Researcher: The target is a bacterial putative restriction endonuclease domain-containing protein.

Target sequence: MHRLSPCGSLRPGCGREMGAVRDTMEFIQGAPVFAVEVRSKSNYGPAAEGAMAAKRVDYFAAGTQVVWDVDLLGADVVRVHRASDPDRPRGYRRGERAEAEPALPGWSMPVDELFP

Starting binder: MLKRIARIYIIKFVELAGENGRIYFYIRKDSLTIELYDENNRPPARFTVPPEDSLERIYEILDEFE

Here is the predicted structure of the unmutated complex.
Amino acid sequence: MHRLSPCGSLRPGCGREMGAVRDTMEFIQGAPVFAVEVRSKSNYGPAAEGAMAAKRVDYFAAGTQVVWDVDLLGADVVRVHRASDPDRPRGYRRGERAEAEPALPGWSMPVDELFP
Amino acid sequence: MLKRIARIYIIKFVELAGENGRIYFYIRKDSLTIELYDENNRPPARFTVPPEDSLERIYEILDEFE
């Protein structure tokens, strides 16, 4: 609740300076509350990690609460990044249930369901 | 509130798109919108659902496509 928006004060540029991600990611209705990103084989290595981290910064700056990094080839199949602590993801493996708190309160799904 | 629907969309999308796909969930007081982007889908597939009346209808629609 601590994103104090200038819009509450009727200042010039109200609301438009707050979400740089809007122009970069072309969000249709403001930022999604929960975003799922599925990796491709080419999205590995330090450059890829940096690009995905920068994208997460943009998501959270726009108001997204949770981003899943889905890596079907990795040990941590789902990494859950939260706006409240974006650099400390929670990883979930086969046999576990992944969650999207606080974006989908009380919700989880088995990681195994992501596999045929 | 639309927890099963999120799960079903994630499962189907990961299965169908495979790579560089994105799923966006927009939850508002009055609606849920889900957008599905894949590598080749420039306009997303988009579904907008009212919060309560649409849960059962979405489940019915998704079950028919199972």

Modeller: All structures here are computer models, and the effects on binding are predicted from them, not measured.

Researcher: What happens with binder replacements K to L at position 3 and F to W at position 25? K3 hydrogen-bonds to target P105 and W107, while F25 pairs its backbone with target V33 and F34.

Modeller: The variant is predicted to destabilize the complex. It cannot be placed reliably on the target, so contacts offer no explanation.

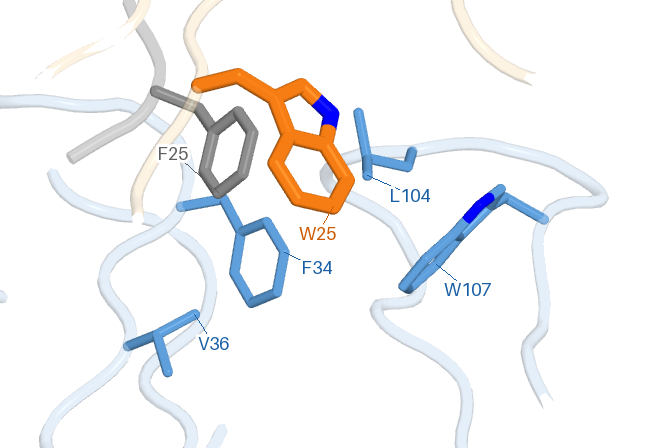
F to W at position 25, overlaid on the earlier pose, with the old side chain gray, the new one orange and target F34, V36, L104 and W107 blue. Each close-up shows one of several predicted models, with close polar atoms joined by dashes; a bond that most other predictions lack is treated as absent in the text.

Researcher: What about K to H at position 3, N to H at 20 and R to L at 22? K3 lies against target W107, N20 bonds to target V38's backbone, and binder R22 meets target E37 near K55.

Modeller: A weaker binder is expected, with an uncertain pose. Any relief of repulsion from target K55 appears insufficient in this combination.

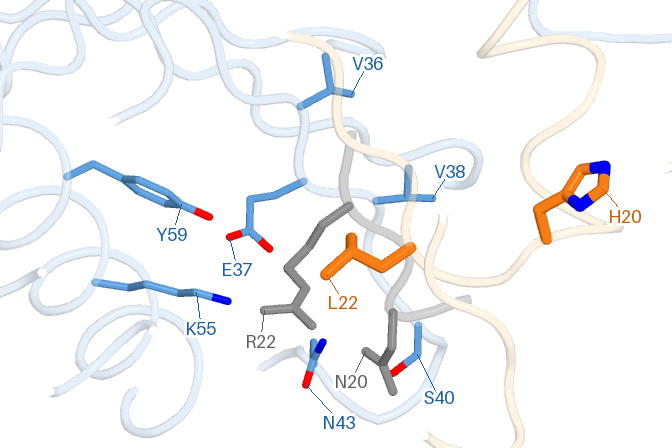
R to L at position 22 and N to H at 20, overlaid on the earlier pose near target E37, V38 and K55.

Researcher: Take E to R at position 19, I to Y at 23 and Y to F at 26. E19 touches target S40, I23 pairs with target V36, and Y26 covers target A31 and P32.

Modeller: Together they are predicted to destabilize the complex. Without a dependable pose, the cause stays open.

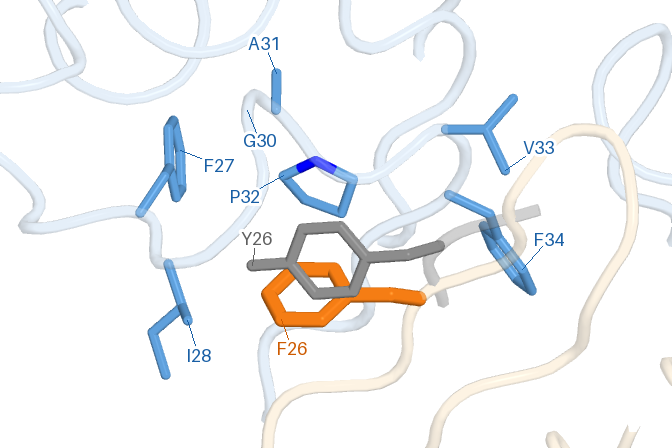
Y to F at position 26, overlaid on the earlier pose near target I28, A31 and P32.

Researcher: And N to K at position 20, P to M at 44 and R to S at 46? N20 meets target V38 and S40, P44 has no lasting contact, and R46 grazes target I28.

Modeller: This variant is expected to be a weaker binder. Its placement is unresolved, and no single replacement can be blamed.

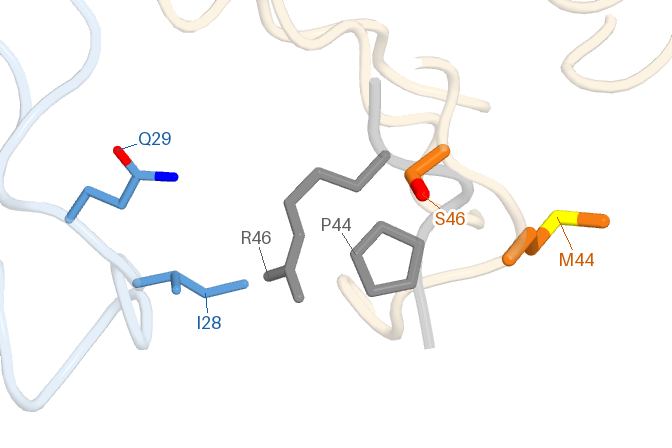
R to S at position 46 and P to M at 44, overlaid on the earlier pose near target I28 and Q29.

Researcher: How about N to H at position 20, I to L at 23 and Y to W at 24? N20 and I23 pair with target V38 and V36. Y24 touches target P32 and A35 and hydrogen-bonds to target Y59.

Modeller: The prediction is a destabilized complex, with no trustworthy geometry to explain it. The starting binder remains the best design so far.

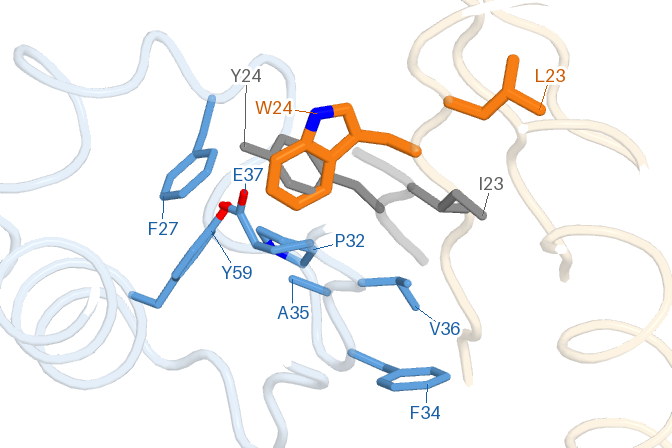
Y to W at position 24 and I to L at 23, overlaid on the earlier pose near target P32, V36 and Y59.

Researcher: Consider I to T at position 11, E to R at 19 and I to Q at 27. I11 rests against target M109 and E113, E19 against target S40, and I27 against target V33.

Modeller: Predicted stability is about unchanged. In a shifted pose, T11 only brushes its partners, R19 reaches target L72, and Q27 retains target V33. Gains and losses may cancel.

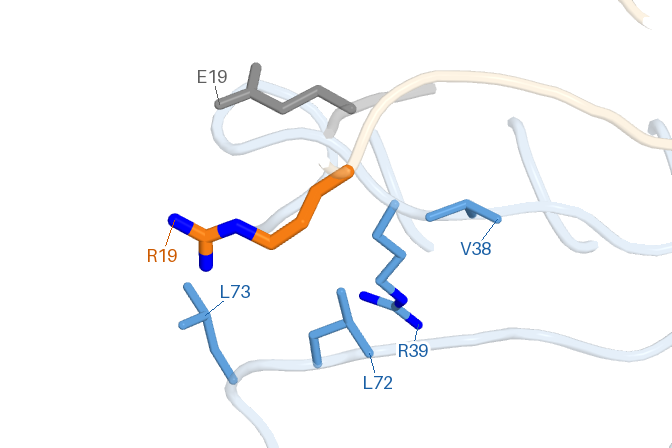
E to R at position 19 near target R39 and L72, with the old binder overlaid on the new pose.

Researcher: What of R to V at position 7 and G to K at 21? R7 touches target M109 and forms a salt bridge with target E113. G21 pairs with target V38's backbone.

Modeller: The variant is expected to bind about as well, in a different pose. The bridge and backbone bond disappear, V7 lies against target W107 and M109, and K21 skims target V38 and S40. Valine's nonpolar contacts may compensate.

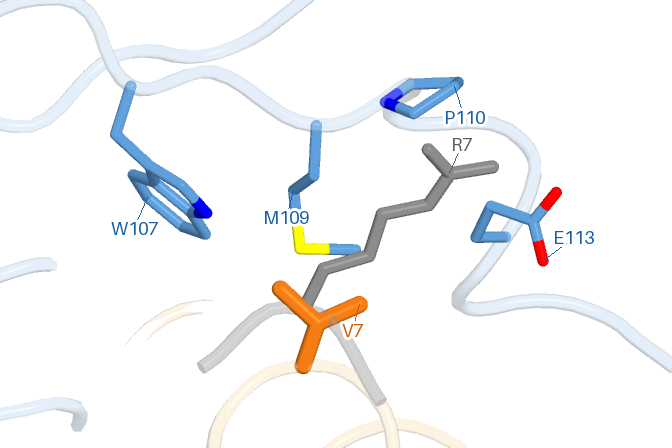
R to V at position 7, beside target W107, M109 and E113.

Researcher: And R to Y at position 22, Y to L at 24 and S to T at 31? Binder R22 meets target E37, Y24 hydrogen-bonds to target Y59, and S31 has no regular partner.

Modeller: Little change in binding is predicted, so the starting binder stays. The pose shifts, Y22 keeps target E37, and L24 keeps tyrosine's neighbours without the hydrogen bond. A new contact from binder F13 to target V38 may offset that loss.

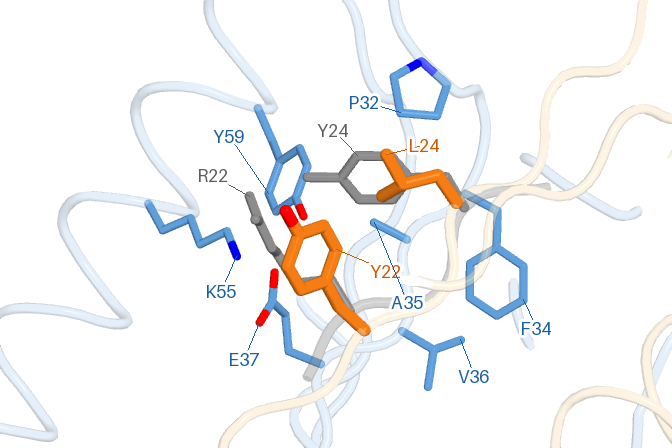
Y to L at position 24 and R to Y at 22 near target E37 and Y59, with the old binder overlaid on the new pose.

Researcher: What about P to Y at position 50 and D to T at 53? Neither loop residue consistently touches the target.

Modeller: The pair is predicted to stabilize the complex and is carried forward. Neither new residue makes a steady contact, but the pose shifts and binder I27 reaches target L104. The effect may be indirect, through loop shape.

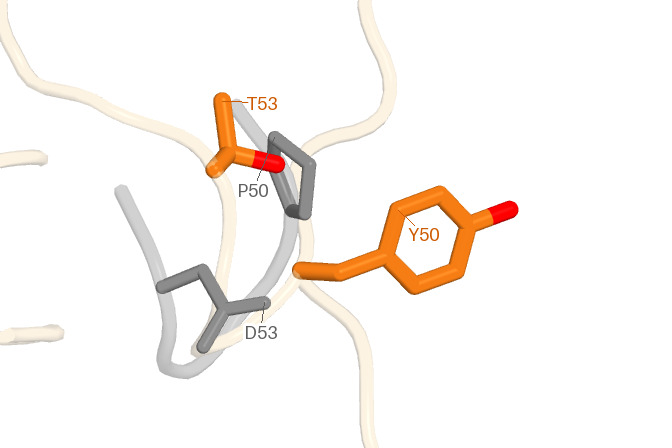
P to Y at position 50 and D to T at 53, with no target residue close enough to draw.

Researcher: On that design, how do E to D at position 19 and R to I at 28 fare? E19 now grazes target S40, and binder R28 grazes target I28.

Modeller: Expected binding stays level, and neither is kept. As the pose shifts, D19 settles against target S40 and binder I28 has no lasting contact. Binder T33 meets target I28 instead, perhaps an even trade.

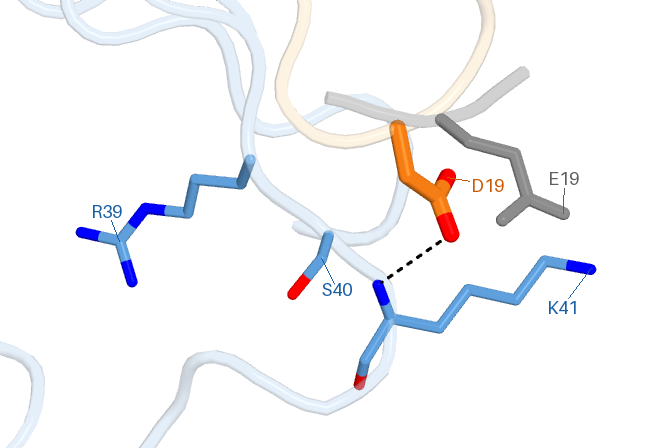
E to D at position 19, beside target R39, S40 and K41.

Researcher: Take P to E at position 43 and F to Y at 65. Loop residue P43 brushes target P12, while F65, in the second helix, lacks a steady partner.

Modeller: A stronger binder is expected, and it becomes the best design so far. In a shifted pose, E43 skims target G15 and R16, Y65 meets target M18, and T33 gains target I28. Added packing or an acid near arginine could help, but their effects are not separated.

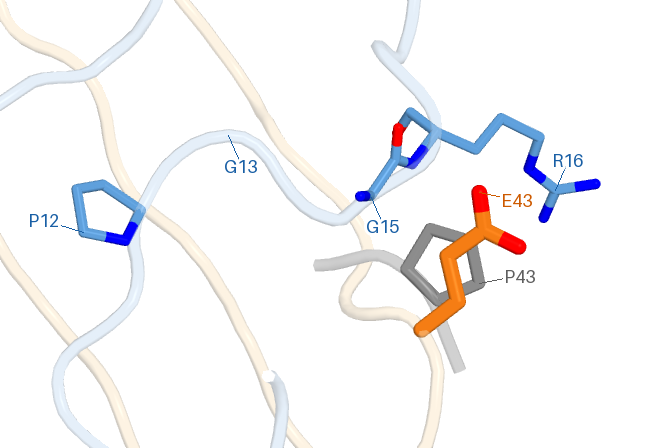
P to E at position 43, beside target P12, G15 and R16.

Researcher: What about A to V at position 6, I to V at 10 and Y to H at 24? A6 touches target W107, and I10 touches target F34, W68, W107 and M109. Y24 meets target L10, P32, A35 and Y59.

Modeller: These are predicted to stabilize the complex, and all are kept. V6 spans target L104 and W107, while V10 retains only target M109. H24 keeps target P32 and the hydrogen bond to Y59, and binder Y50 now bonds to target R22's backbone. Moving nonpolar bulk one turn along the helix may suit this hydrophobic patch.

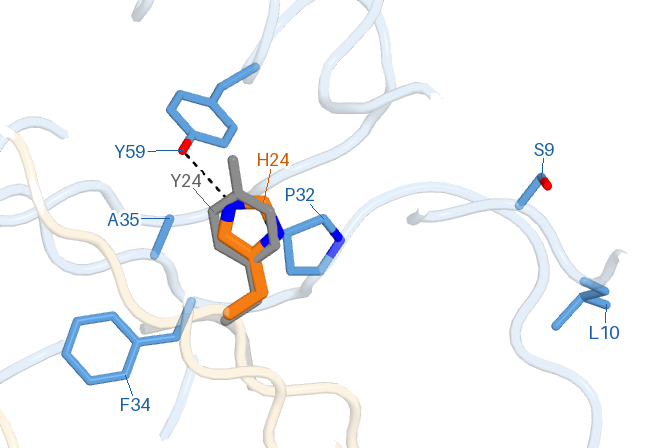
Y to H at position 24, beside target L10, P32 and Y59.

Researcher: And V to I at position 14, Y to F at 37 and P to N at 51? V14 sits against target L72 and L114. Y37 and P51 lightly touch target C7 and R22, respectively.

Modeller: That variant is expected to be a weaker binder. I14 meets target V38, V70 and L72, while F37 and N51 lack steady contacts. The pose shifts, and binder P44 and R46 lose backbone bonds to target R16, a plausible cause.

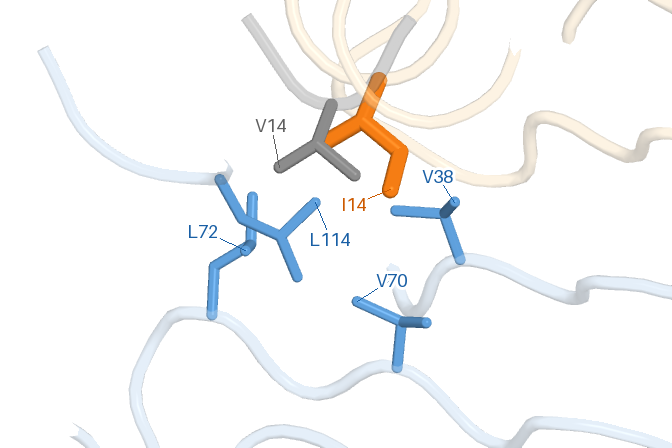
V to I at position 14, beside target V38, V70, L72 and L114.

Researcher: How about G to A at position 18, N to G at 20 and I to L at 61? In the loop, G18 has no regular partner and N20 now skims target V38 and S40. I61, in the second helix, rests on target M18.

Modeller: The combination is predicted to stabilize the complex greatly and becomes the best design so far. A18 grazes target R39, G20 target V38 through S40, and L61 target M18 and G19. Such light contacts don't explain the gain, though relocating a flexible glycine might ease the turn before the first strand.

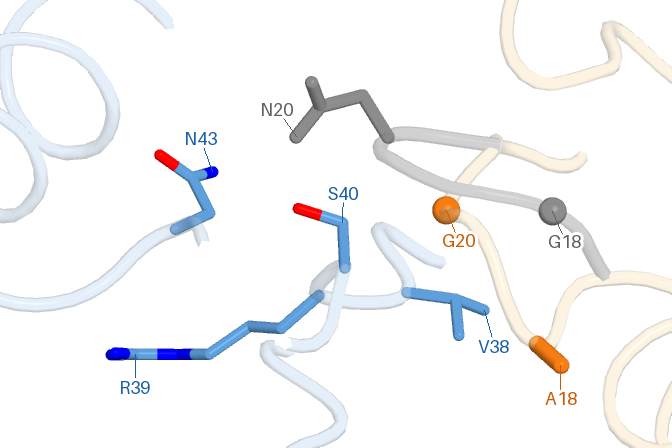
N to G at position 20 and G to A at 18, beside target V38, R39 and S40.

Researcher: Consider I to V at position 11 and L to A at 36. I11 touches target M109 and E113, while L36, in the second strand, has no lasting target contact.

Modeller: They are predicted to destabilize the complex. V11 keeps only target E113, and binder F13 loses target V38, although I27 gains target L104. A36 still lacks a partner. Smaller side chains might loosen the interface or the binder's own fold.

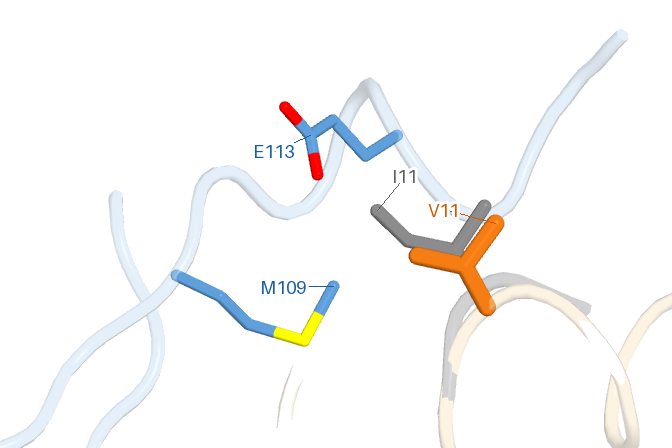
I to V at position 11, beside target M109 and E113.

Researcher: What if I to V at position 11 comes with Y to F at 9 and R to Y at 22? I11 meets target M109 and E113, Y9 has no steady partner, and binder R22 touches target E37.

Modeller: A weaker binder is expected. V11 only brushes its partners, F9 gains none, and Y22 keeps target E37. Binder I27 gains target L104, but R46 and Y50 lose hydrogen bonds to target C14 and R22, which may account for the decline.

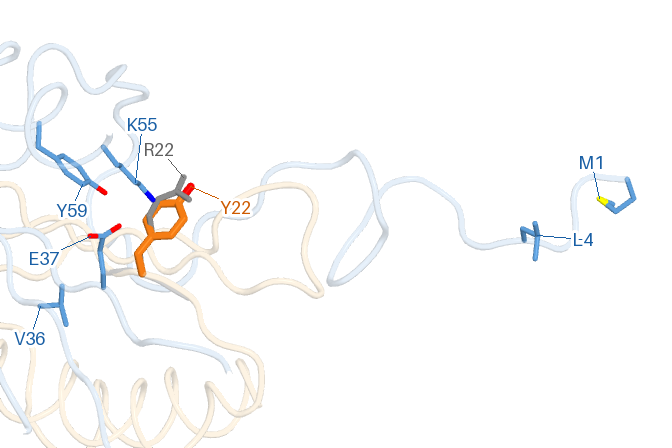
R to Y at position 22, beside target E37, K55 and Y59.

Researcher: And I to V at position 11 and R to Y at 22, with I to P at 27? The first two start from those same contacts, and I27 touches target V33.

Modeller: Predicted stability is about the same, so the best design so far stands. V11, Y22 and P27 retain target E113, E37 and V33, respectively. Binder A45 gains target M18, perhaps offsetting A17 losing target V38 and R46 losing its bond to target C14. Valine at 11 thus appears tolerable in some combinations.

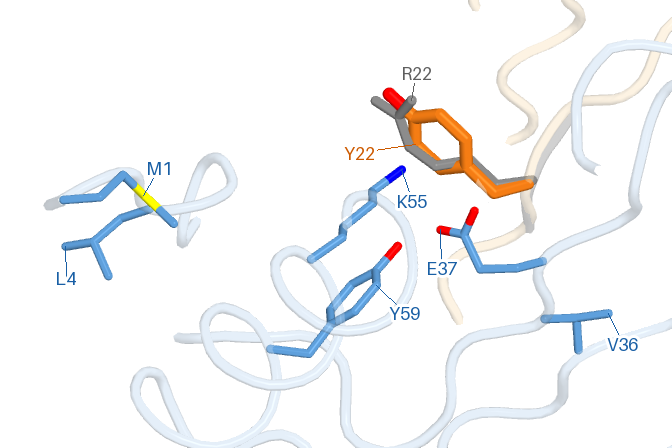
R to Y at position 22, beside target L4, E37 and K55.

Researcher: Which design is best overall?

Modeller: The one combining V6, V10, A18, G20, H24, E43, Y50, T53, L61 and Y65. It is expected to be a far stronger binder than the start, and its interface is modelled with confidence.

Final binder: MLKRIVRIYVIKFVELAAEGGRIHFYIRKDSLTIELYDENNREPARFTVYPETSLERIYELLDEYE

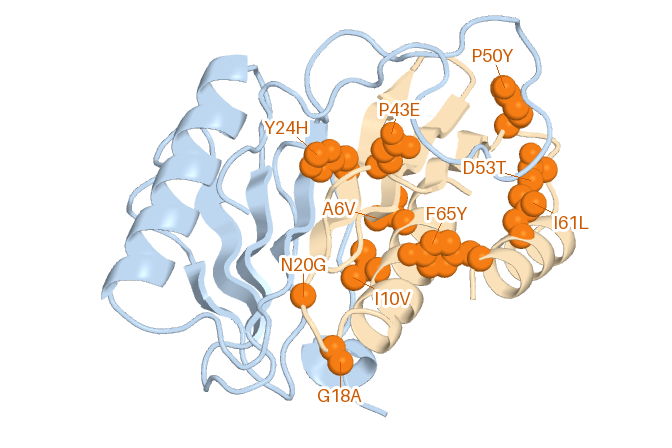
The whole final complex, with the target pale blue, the binder pale orange and side chains that differ from the start as orange spheres.

Researcher: What does this target want from a binder?

Modeller: The predictions favor a strand whose G21, I23 and F25 pair with the target backbone between V33 and V38. Nonpolar side chains at 23 and 25 cover target V36 and F34, and aromatic Y26 covers target A31 and P32. Position 24 suits a ring that hydrogen-bonds to target Y59, though leucine is tolerated in one combination.

They also favor a nonpolar helix face, with valines at 6, 10 and 14 and isoleucine at 11, against target L104, W107, M109, L72 and L114. Beside it, binder K3 holds target W107 and R7 pairs with target E113. Further along, binder P44 and R46 bond to the target backbone between C14 and M18, R46 forms a salt bridge with target E17, and Y50 and acidic E52 engage target R22. Small residues at 18 and 20, together with L61, accompany the largest predicted gain.

The predictions argue against losing those bonds to the target's loop, or shrinking binder positions 11 and 36 together. Larger aromatics at 23 to 25 and replacements of K3 appear only in variants expected to be weaker, but always alongside other changes, so they call for caution without being ruled out.